The starting design is a helical minibinder of 85 residues, set against phage tail assembly chaperone G from Liquorilactobacillus, or possibly one domain of it. Every structure and outcome here reflects how a prediction model sees the interface, and none is a laboratory measurement.

Target sequence: MAYEIELDVGGEKKKFVRNEPPMLREMTKALIVQQQQLKMYSKNDGPNEDDFNKNEKNLANFAVSFWKNQFKADQFITGCDKNNMDILNSAIADSLGGGNEDSPKKSQPKTSTKQ

Starting binder: SFASPEAVREVIRQARKLEREVKAEFRKRLKRSKNKKAVEEEGKEYLNVVKYILRLAEGVTEESLFPAIQALSQMQLNLRTLPAQ

Structure prediction before any mutation:
């Protein structure tokens, strides 16, 4: 199973591919993302700006590792749109419990773009 | 208001559904866990997130609906991917 992500890098759309299943390193980074998200959203006053910045950094660190350093964190942060966030979420899910590949998952791309 | 009443109602419905799923999942985990305090604390954190989502959706300040949708989506993923104990 291949994981493809498309980033806007310098005004040009580029595709990056991972063909291997996630490894322990990806699982560890995915756990860091999940735990920080749980903590920030569970706060009585809700997340603050630092929480969102940390979440963004953790997501970028996961993505850079998952796609084998084919891009840098800043390129991910500036070039990843909403559709590719769904792909990232699927990569995180597979890194955390991807031993059950028979289970249906909502990792499918969305339907066509509308105007 | 900016968000449609239908969109807000859907977020609230999904948050209430998430609440029920959290309670059911953590009830099962309590029965199987050797560390019941840790399981109870984690379950409480998930319920606090539901409370946060509901607060955003029930606030009339419309910009809050997108963050509520994001938090909802993230927590649904987290619950689905909880490791087996």
């Amino acid at each position: 199973m291949a994981y493809e992500i498309e980033l806007d890098v310098g005004g040009e759309k580029k595709k990056f591919v991972r063909n291997e299943p996630p490894m322990l390193r990806e699982m560890t980074k995915a756990l860091i993302v999940q735990q920080q998200q749980l903590k920030m959203y569970s706060k009585n006053d809700g997340p603050n700006e630092d929480d969102f910045n940390k979440n963004e950094k953790n997501l970028a660190n996961f993505a850079v590792s998952f796609w084998k350093n084919q891009f840098k964190a800043d390129q991910f942060i500036t070039g990843c749109d909403k559709n590719n966030m769904d792909i990232l979420n699927s990569a995180i899910a597979d890194s955390l419990g991807g031993g059950n590949e028979d289970s249906p998952k909502k990792s499918q791309p969305k339907t066509s773009t509308k105007q | 208001s900016f968000a449609s009443p239908e969109a807000v109602r859907e977020v609230i419905r999904q948050a209430r559904k998430l609440e029920r799923e959290v309670k059911a999942e953590f009830r099962k985990r309590l029965k199987r866990s050797k560390n019941k305090k840790a399981v109870e604390e984690e379950g409480k954190e998930y319920l606090n997130v539901v409370k946060y989502i509901l607060r955003l959706a029930e606030g009339v300040t419309e910009e809050s609906l997108f963050p509520a949708i994001q938090a909802l989506s993230q927590m649904q993923l987290n619950l689905r991917t909880l490791p087996a104990q």

The binder's second helix lies along the target's Leu38 to Pro47. Its third helix bridges two target helices, meeting Gln34, Gln37, Leu38 and Tyr41 on one and Asn89, Ala93 and Leu96 on the other. Each step makes mutations in the template, the best design so far and the reference for that step's outcome.

We begin with phenylalanine in place of both Gln74 and Thr81, which hydrogen-bond to the target's Gln37 and Gln34, respectively. Per the model, the pair probably leaves affinity about unchanged, so the template stays. The binder shifts, with Phe74 against the target's Gln34, Gln37, Leu38 and Tyr41, and Phe81 against its Leu96 and Gly97. The new packing may just offset the lost hydrogen bonds.

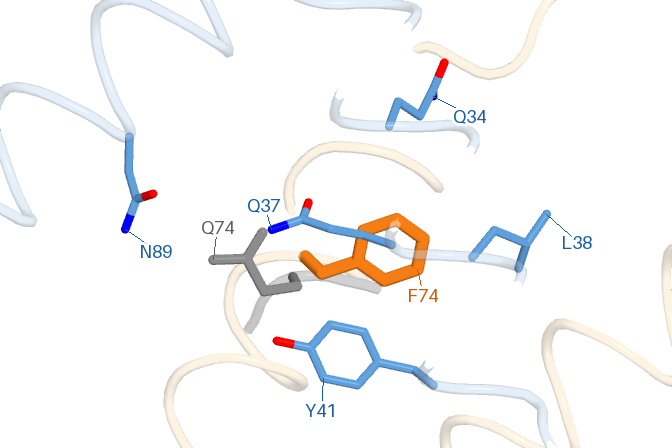
Phenylalanine in place of Gln74 near the target's Gln37 and Tyr41, with old side chains gray, new ones orange and target residues blue in all close-ups. These views use one predicted model apiece and draw its polar contacts as dashes; the discussion ignores those that don't recur across predictions.

Next comes valine in place of both Phe66, which has no steady contact, and Asn78, which hydrogen-bonds to the target's Gln34. Predicted binding strength seems far lower than the template's. The model cannot place this variant reliably. Valine's inability to make that hydrogen bond is one possible cause.

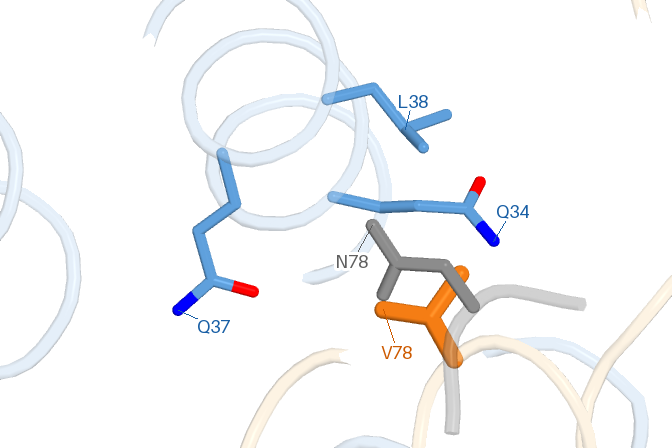
Valine in place of Asn78, with the target's Gln34, Gln37 and Leu38.

The next step puts leucine in place of both Phe66 and Tyr52, whose ring rests on the target's Tyr41, Gly46 and Pro47. This variant should bind much less tightly, and no dependable arrangement emerges. Leucine may be too small to cover that patch, though losing Phe66 could also matter.

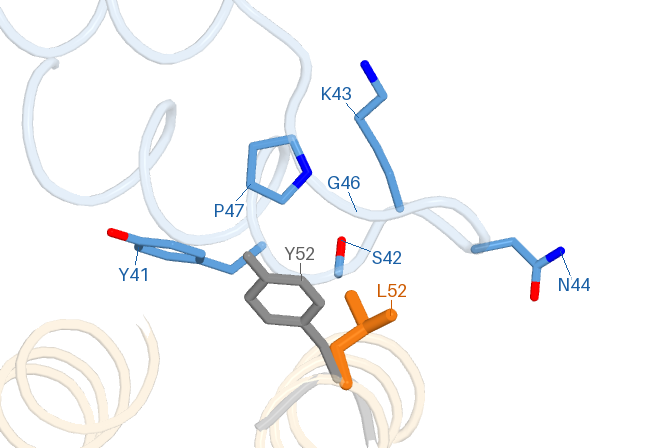
Leucine in place of Tyr52, laid onto the earlier pose, with the target's Tyr41, Gly46 and Pro47.

Now take glutamate in place of Arg55, which hydrogen-bonds to the backbone of the target's Asn44, and aspartate in place of Asn78, the partner of its Gln34. As a result, predicted affinity drops sharply, and the binder's position becomes uncertain. Both mutations replace a hydrogen-bond donor with an acid, which may suit neither site.

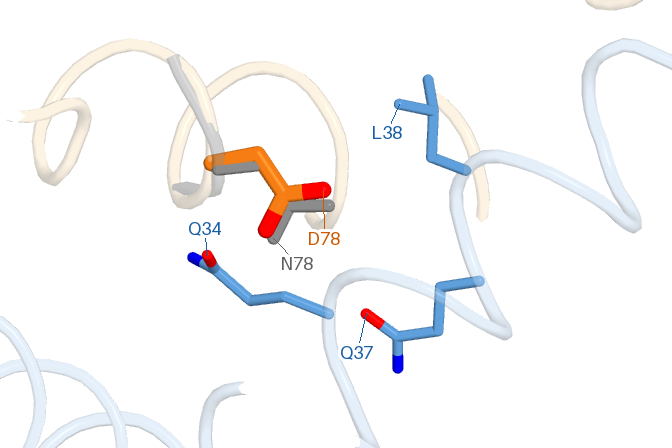
Aspartate in place of Asn78, laid onto the earlier pose, with the target's Gln34 and Gln37.

The binder's Ala71 and Met75 both touch the target's Tyr41, and Met75 also reaches its Gln37 and Leu38. With tyrosine in place of Ala71 and valine in place of Met75, modelled affinity falls far below the template's. No reliable complex results. Plausibly the ring crowds a tight spot, or valine lacks methionine's reach.

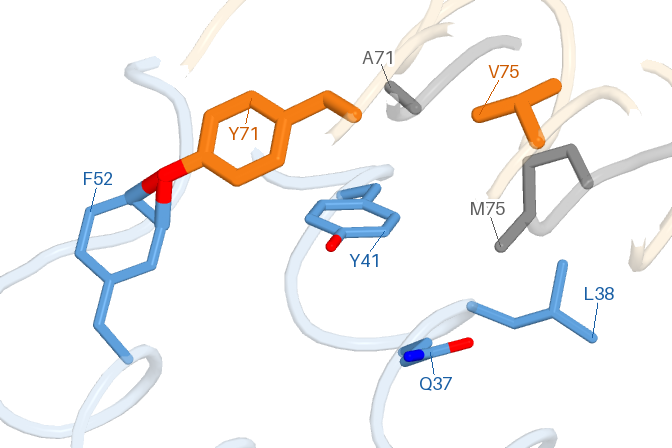
Tyrosine in place of Ala71 and valine in place of Met75, with the target's Gln37, Leu38 and Tyr41.

Glu45 of the binder lies on the target's Leu38 and Ser42 and forms a salt bridge with its Lys39, while Leu77 touches its Asn89 and Ala93. Per the model, methionine in place of Glu45 with valine in place of Leu77 probably boosts affinity, and this becomes the template. Both keep those neighbors, apart from Lys39. The binder's Phe66 now meets the target's Lys82, and its Ser73 hydrogen-bonds to the target's Asn89. Methionine may suit the greasy Leu38, or valine may let the third helix settle closer.

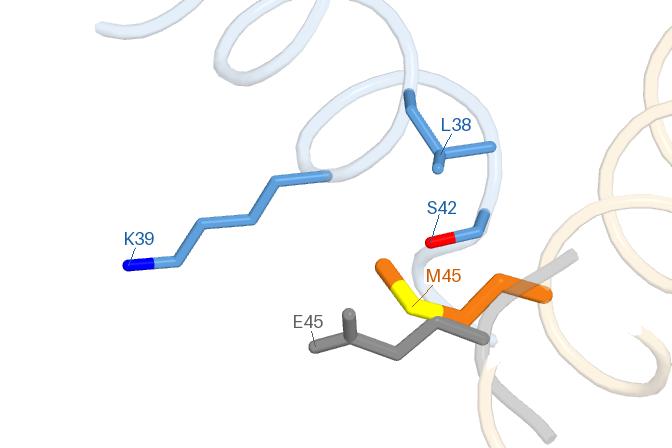
Methionine in place of Glu45, with the target's Leu38, Lys39 and Ser42.

On the first helix, we try arginine in place of Glu10 and phenylalanine in place of Lys17, neither of which steadily contacts the target. Binding strength seems lower in the prediction, and the template is kept. Arg10 only grazes the target's Gln115, and Phe17 finds no partner, so the contacts do not explain the loss.

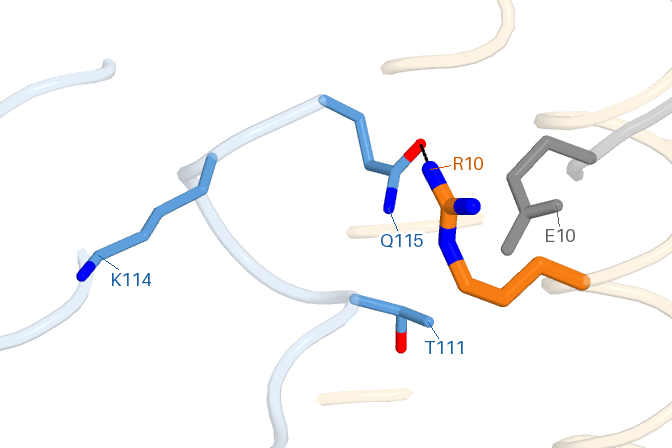
Arginine in place of Glu10, with the target's Thr111, Lys114 and Gln115.

Then comes tyrosine in place of both Glu10, away from the interface, and Asn48, which hydrogen-bonds to the backbone of the target's Ser42. The variant is expected to bind far less tightly. Its placement is unresolved, perhaps because a bulky ring cannot reproduce asparagine's close backbone contact.

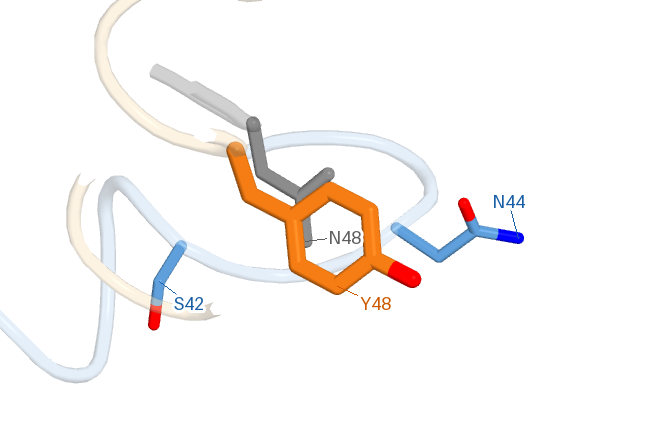
Tyrosine in place of Asn48, with the target's Ser42 and Asn44.

The following step puts tyrosine in place of Val49, which touches the target's Tyr41 and Ser42, and tryptophan in place of Phe66, beside its Lys82. As a result, computed affinity decreases. Tyr49 meets the target's Leu38 and Tyr41, and Trp66 adds its Met85, but the binder shifts and Met75 loses its hold. The larger rings may wedge that methionine away.

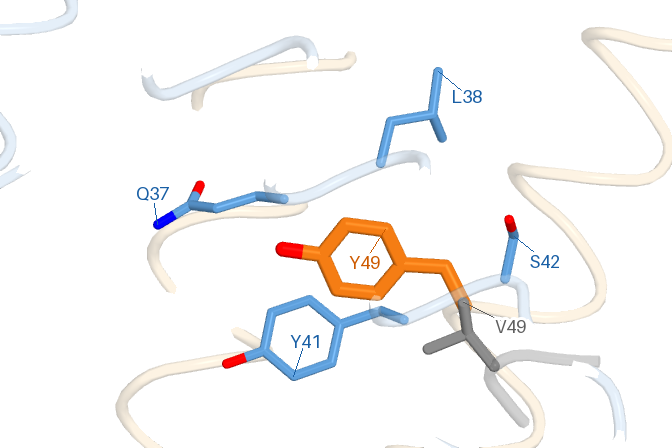
Tyrosine in place of Val49, with the target's Leu38, Tyr41 and Ser42.

Val49, still against the target's Tyr41 and Ser42, is varied again, with phenylalanine in place of it and asparagine in place of Arg80, which brushes the target's Ala93. Predicted affinity falls steeply relative to the template, with no trustworthy pose. Two setbacks involving rings at binder position 49 suggest that space there is limited.

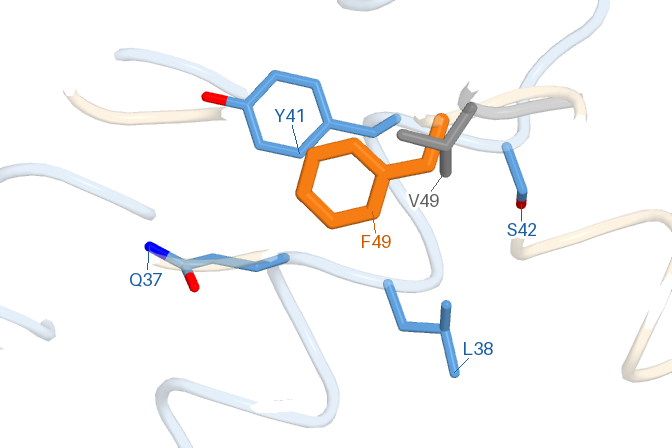
Phenylalanine in place of Val49, with the target's Leu38, Tyr41 and Ser42.

Next is phenylalanine in place of Ala71, beside the target's Tyr41, with arginine in place of Gln74, now hydrogen-bonded to its Gln37 and Tyr41. Per the model, this probably lowers affinity. Arg74 bonds to the target's Gln34, Gln37 and Asn89, but the binder moves. Phe71 takes over the target's Gln37, Leu38 and Tyr41 from Met75, suggesting that the ring displaces a useful contact.

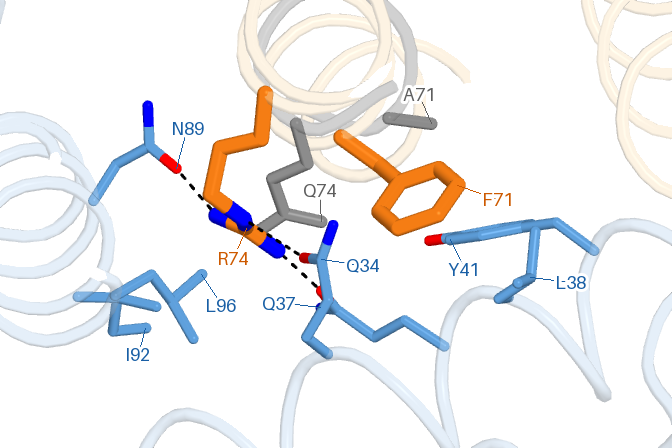
Arginine in place of Gln74 and phenylalanine in place of Ala71, with the old binder laid onto the new pose near the target's Gln37, Tyr41 and Asn89.

We then put phenylalanine in place of Gln14, which has no steady partner, and alanine in place of Arg55, now only skimming the target's Asn44, Asp45 and Gly46. Modelled binding strength seems far lower, and no clear docking emerges. Such light contacts explain little, although a positive charge near the target's Asp45 may help.

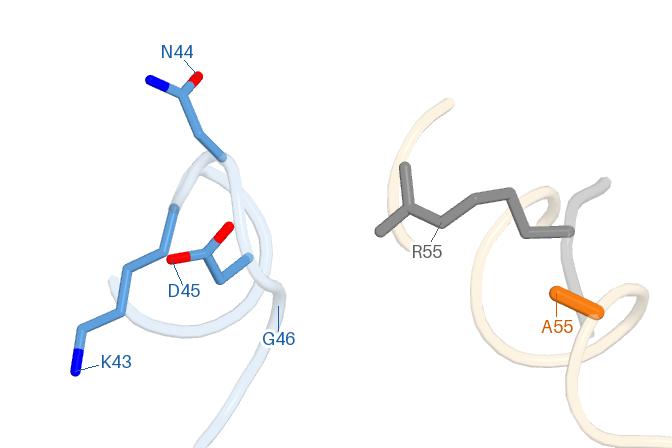
Alanine in place of Arg55, with the target's Asn44, Asp45 and Gly46.

Another step combines arginine in place of Gln74, the partner of the target's Gln37 and Tyr41, with proline in place of Ala84, a loop residue without steady contacts. The model suggests this variant should bind more tightly, and it becomes the template. Arg74 keeps both hydrogen bonds and adds one to the target's Asn55, while Pro84 stays clear. Arginine's reach probably helps, which points to Phe71 as the earlier problem, though proline may contribute.

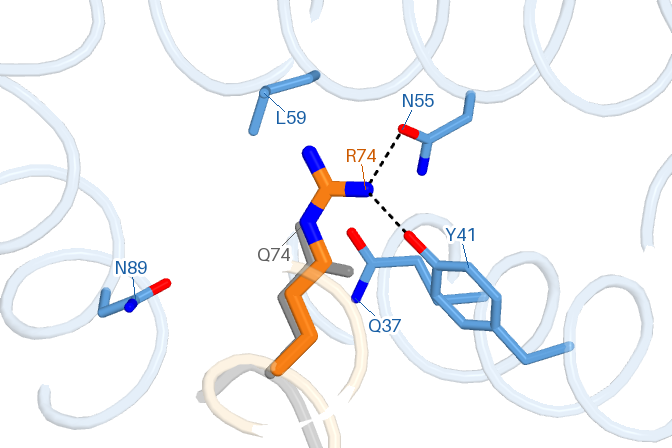
Arginine in place of Gln74, with the target's Gln37, Tyr41 and Asn55.

Now consider leucine in place of Glu42, which grazes the target's Leu38, and methionine in place of Gln70, which lies against its Met85. As a result, predicted affinity increases, and both mutations are carried forward. The partners stay the same, so the gain may come from giving hydrophobic target residues nonpolar neighbors.

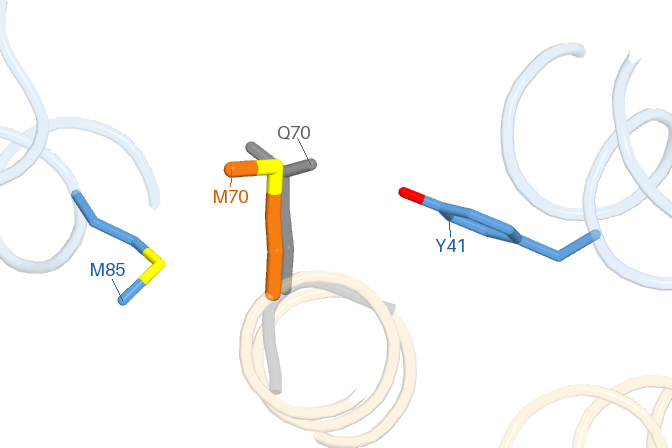
Methionine in place of Gln70, with the target's Tyr41 and Met85.

The binder's Val49 touches the target's Tyr41 and Ser42, and its Asn78 hydrogen-bonds to both the side chain and backbone of the target's Gln34. Following alanine in place of Val49 and glutamine in place of Asn78, computed affinity rises, giving a new template. Ala49 keeps the Tyr41 contact and Gln78 the backbone bond. The binder's Phe66 and Ile69 gain the target's Met85, while Arg74 trades the target's Tyr41 and Asn55 for its Gln34. Less bulk alongside a retained amide may allow closer seating.

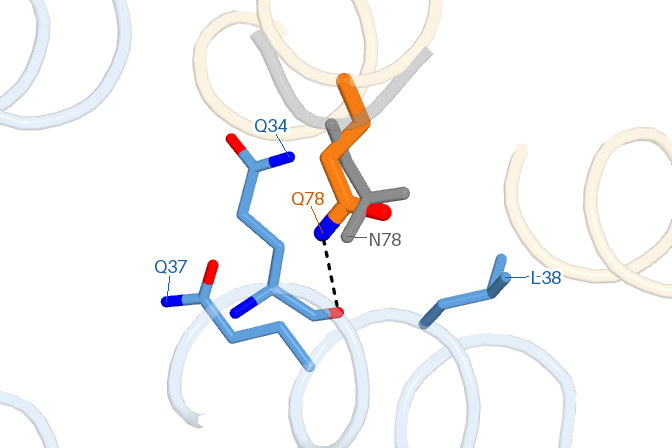
Glutamine in place of Asn78, with the target's Gln34, Gln37 and Leu38.

Back on the first helix, we try phenylalanine in place of Gln14 and methionine in place of Lys17, neither in steady contact with the target. Per the model, affinity probably drops greatly, and the binder has no well-defined position. Contacts offer no explanation, but Phe14 has now appeared in two large losses.

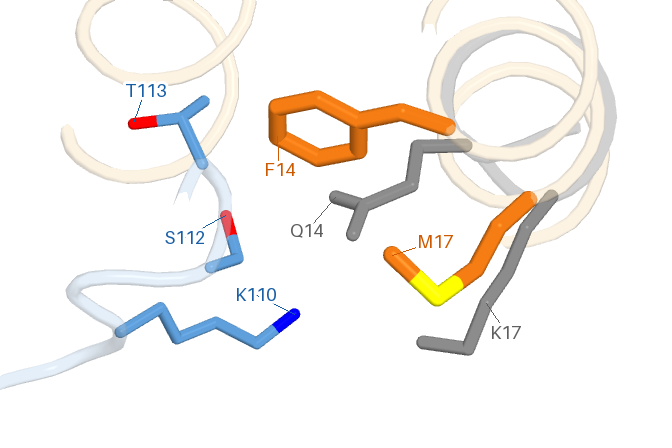
Phenylalanine in place of Gln14 and methionine in place of Lys17, laid onto the earlier pose, with the target's Lys110, Ser112 and Thr113.

Then comes isoleucine in place of Ala71, against the target's Tyr41, with leucine in place of Gln78, bonded to the backbone of its Gln34. Predicted binding strength seems far below the template's. Both still touch those partners, but neither Leu78 nor Arg74 hydrogen-bonds to the target's Gln34, and the binder's Met45 and Ile69 each lose a contact. Crowding and the missing amide are both plausible causes.

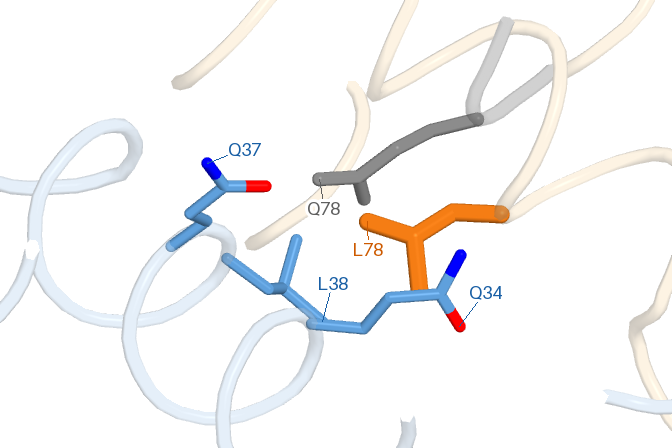
Leucine in place of Gln78, with the target's Gln34, Gln37 and Leu38.

The best design is therefore the template carrying Leu42, Met45, Ala49, Met70, Arg74, Val77, Gln78 and Pro84. It is predicted to bind far better than the starting design, with a confidently modelled interface.

Final binder: SFASPEAVREVIRQARKLEREVKAEFRKRLKRSKNKKAVEELGKMYLNAVKYILRLAEGVTEESLFPAIMALSRMQVQLRTLPPQ

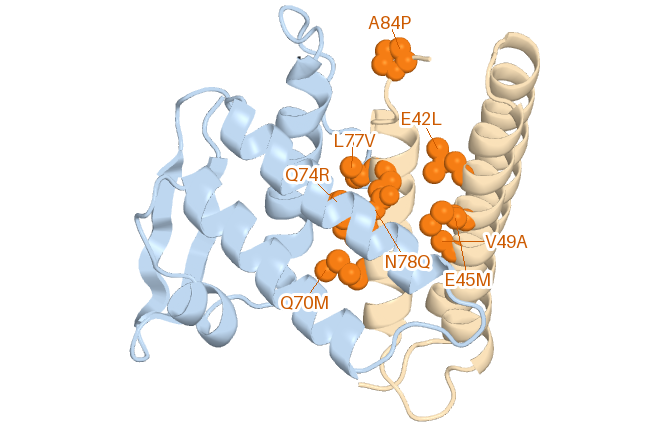
The whole final complex, with the target pale blue, the binder pale orange and side chains that differ from the start as orange spheres.

Because the mutations came in pairs, lessons about single positions remain inferences. Around the target's Leu38 and Tyr41, the predictions favor methionines at binder positions 45 and 75, small residues at 49 and 71, and Tyr52 extending toward the target's Pro47. On the other target helix, they favor the binder's Phe66, Ile69 and Met70 around Met85, and its compact Val77 by Ala93. The target's Gln34, Gln37 and Asn89 appear to want hydrogen-bonding partners, supplied by the binder's Ser73, Arg74, Gln78 and Thr81. The predictions argue against bulk at binder positions 48, 49 and 71, losing the amide at 78, removing Tyr52 or Arg55, and adding hydrophobic residues to the first helix.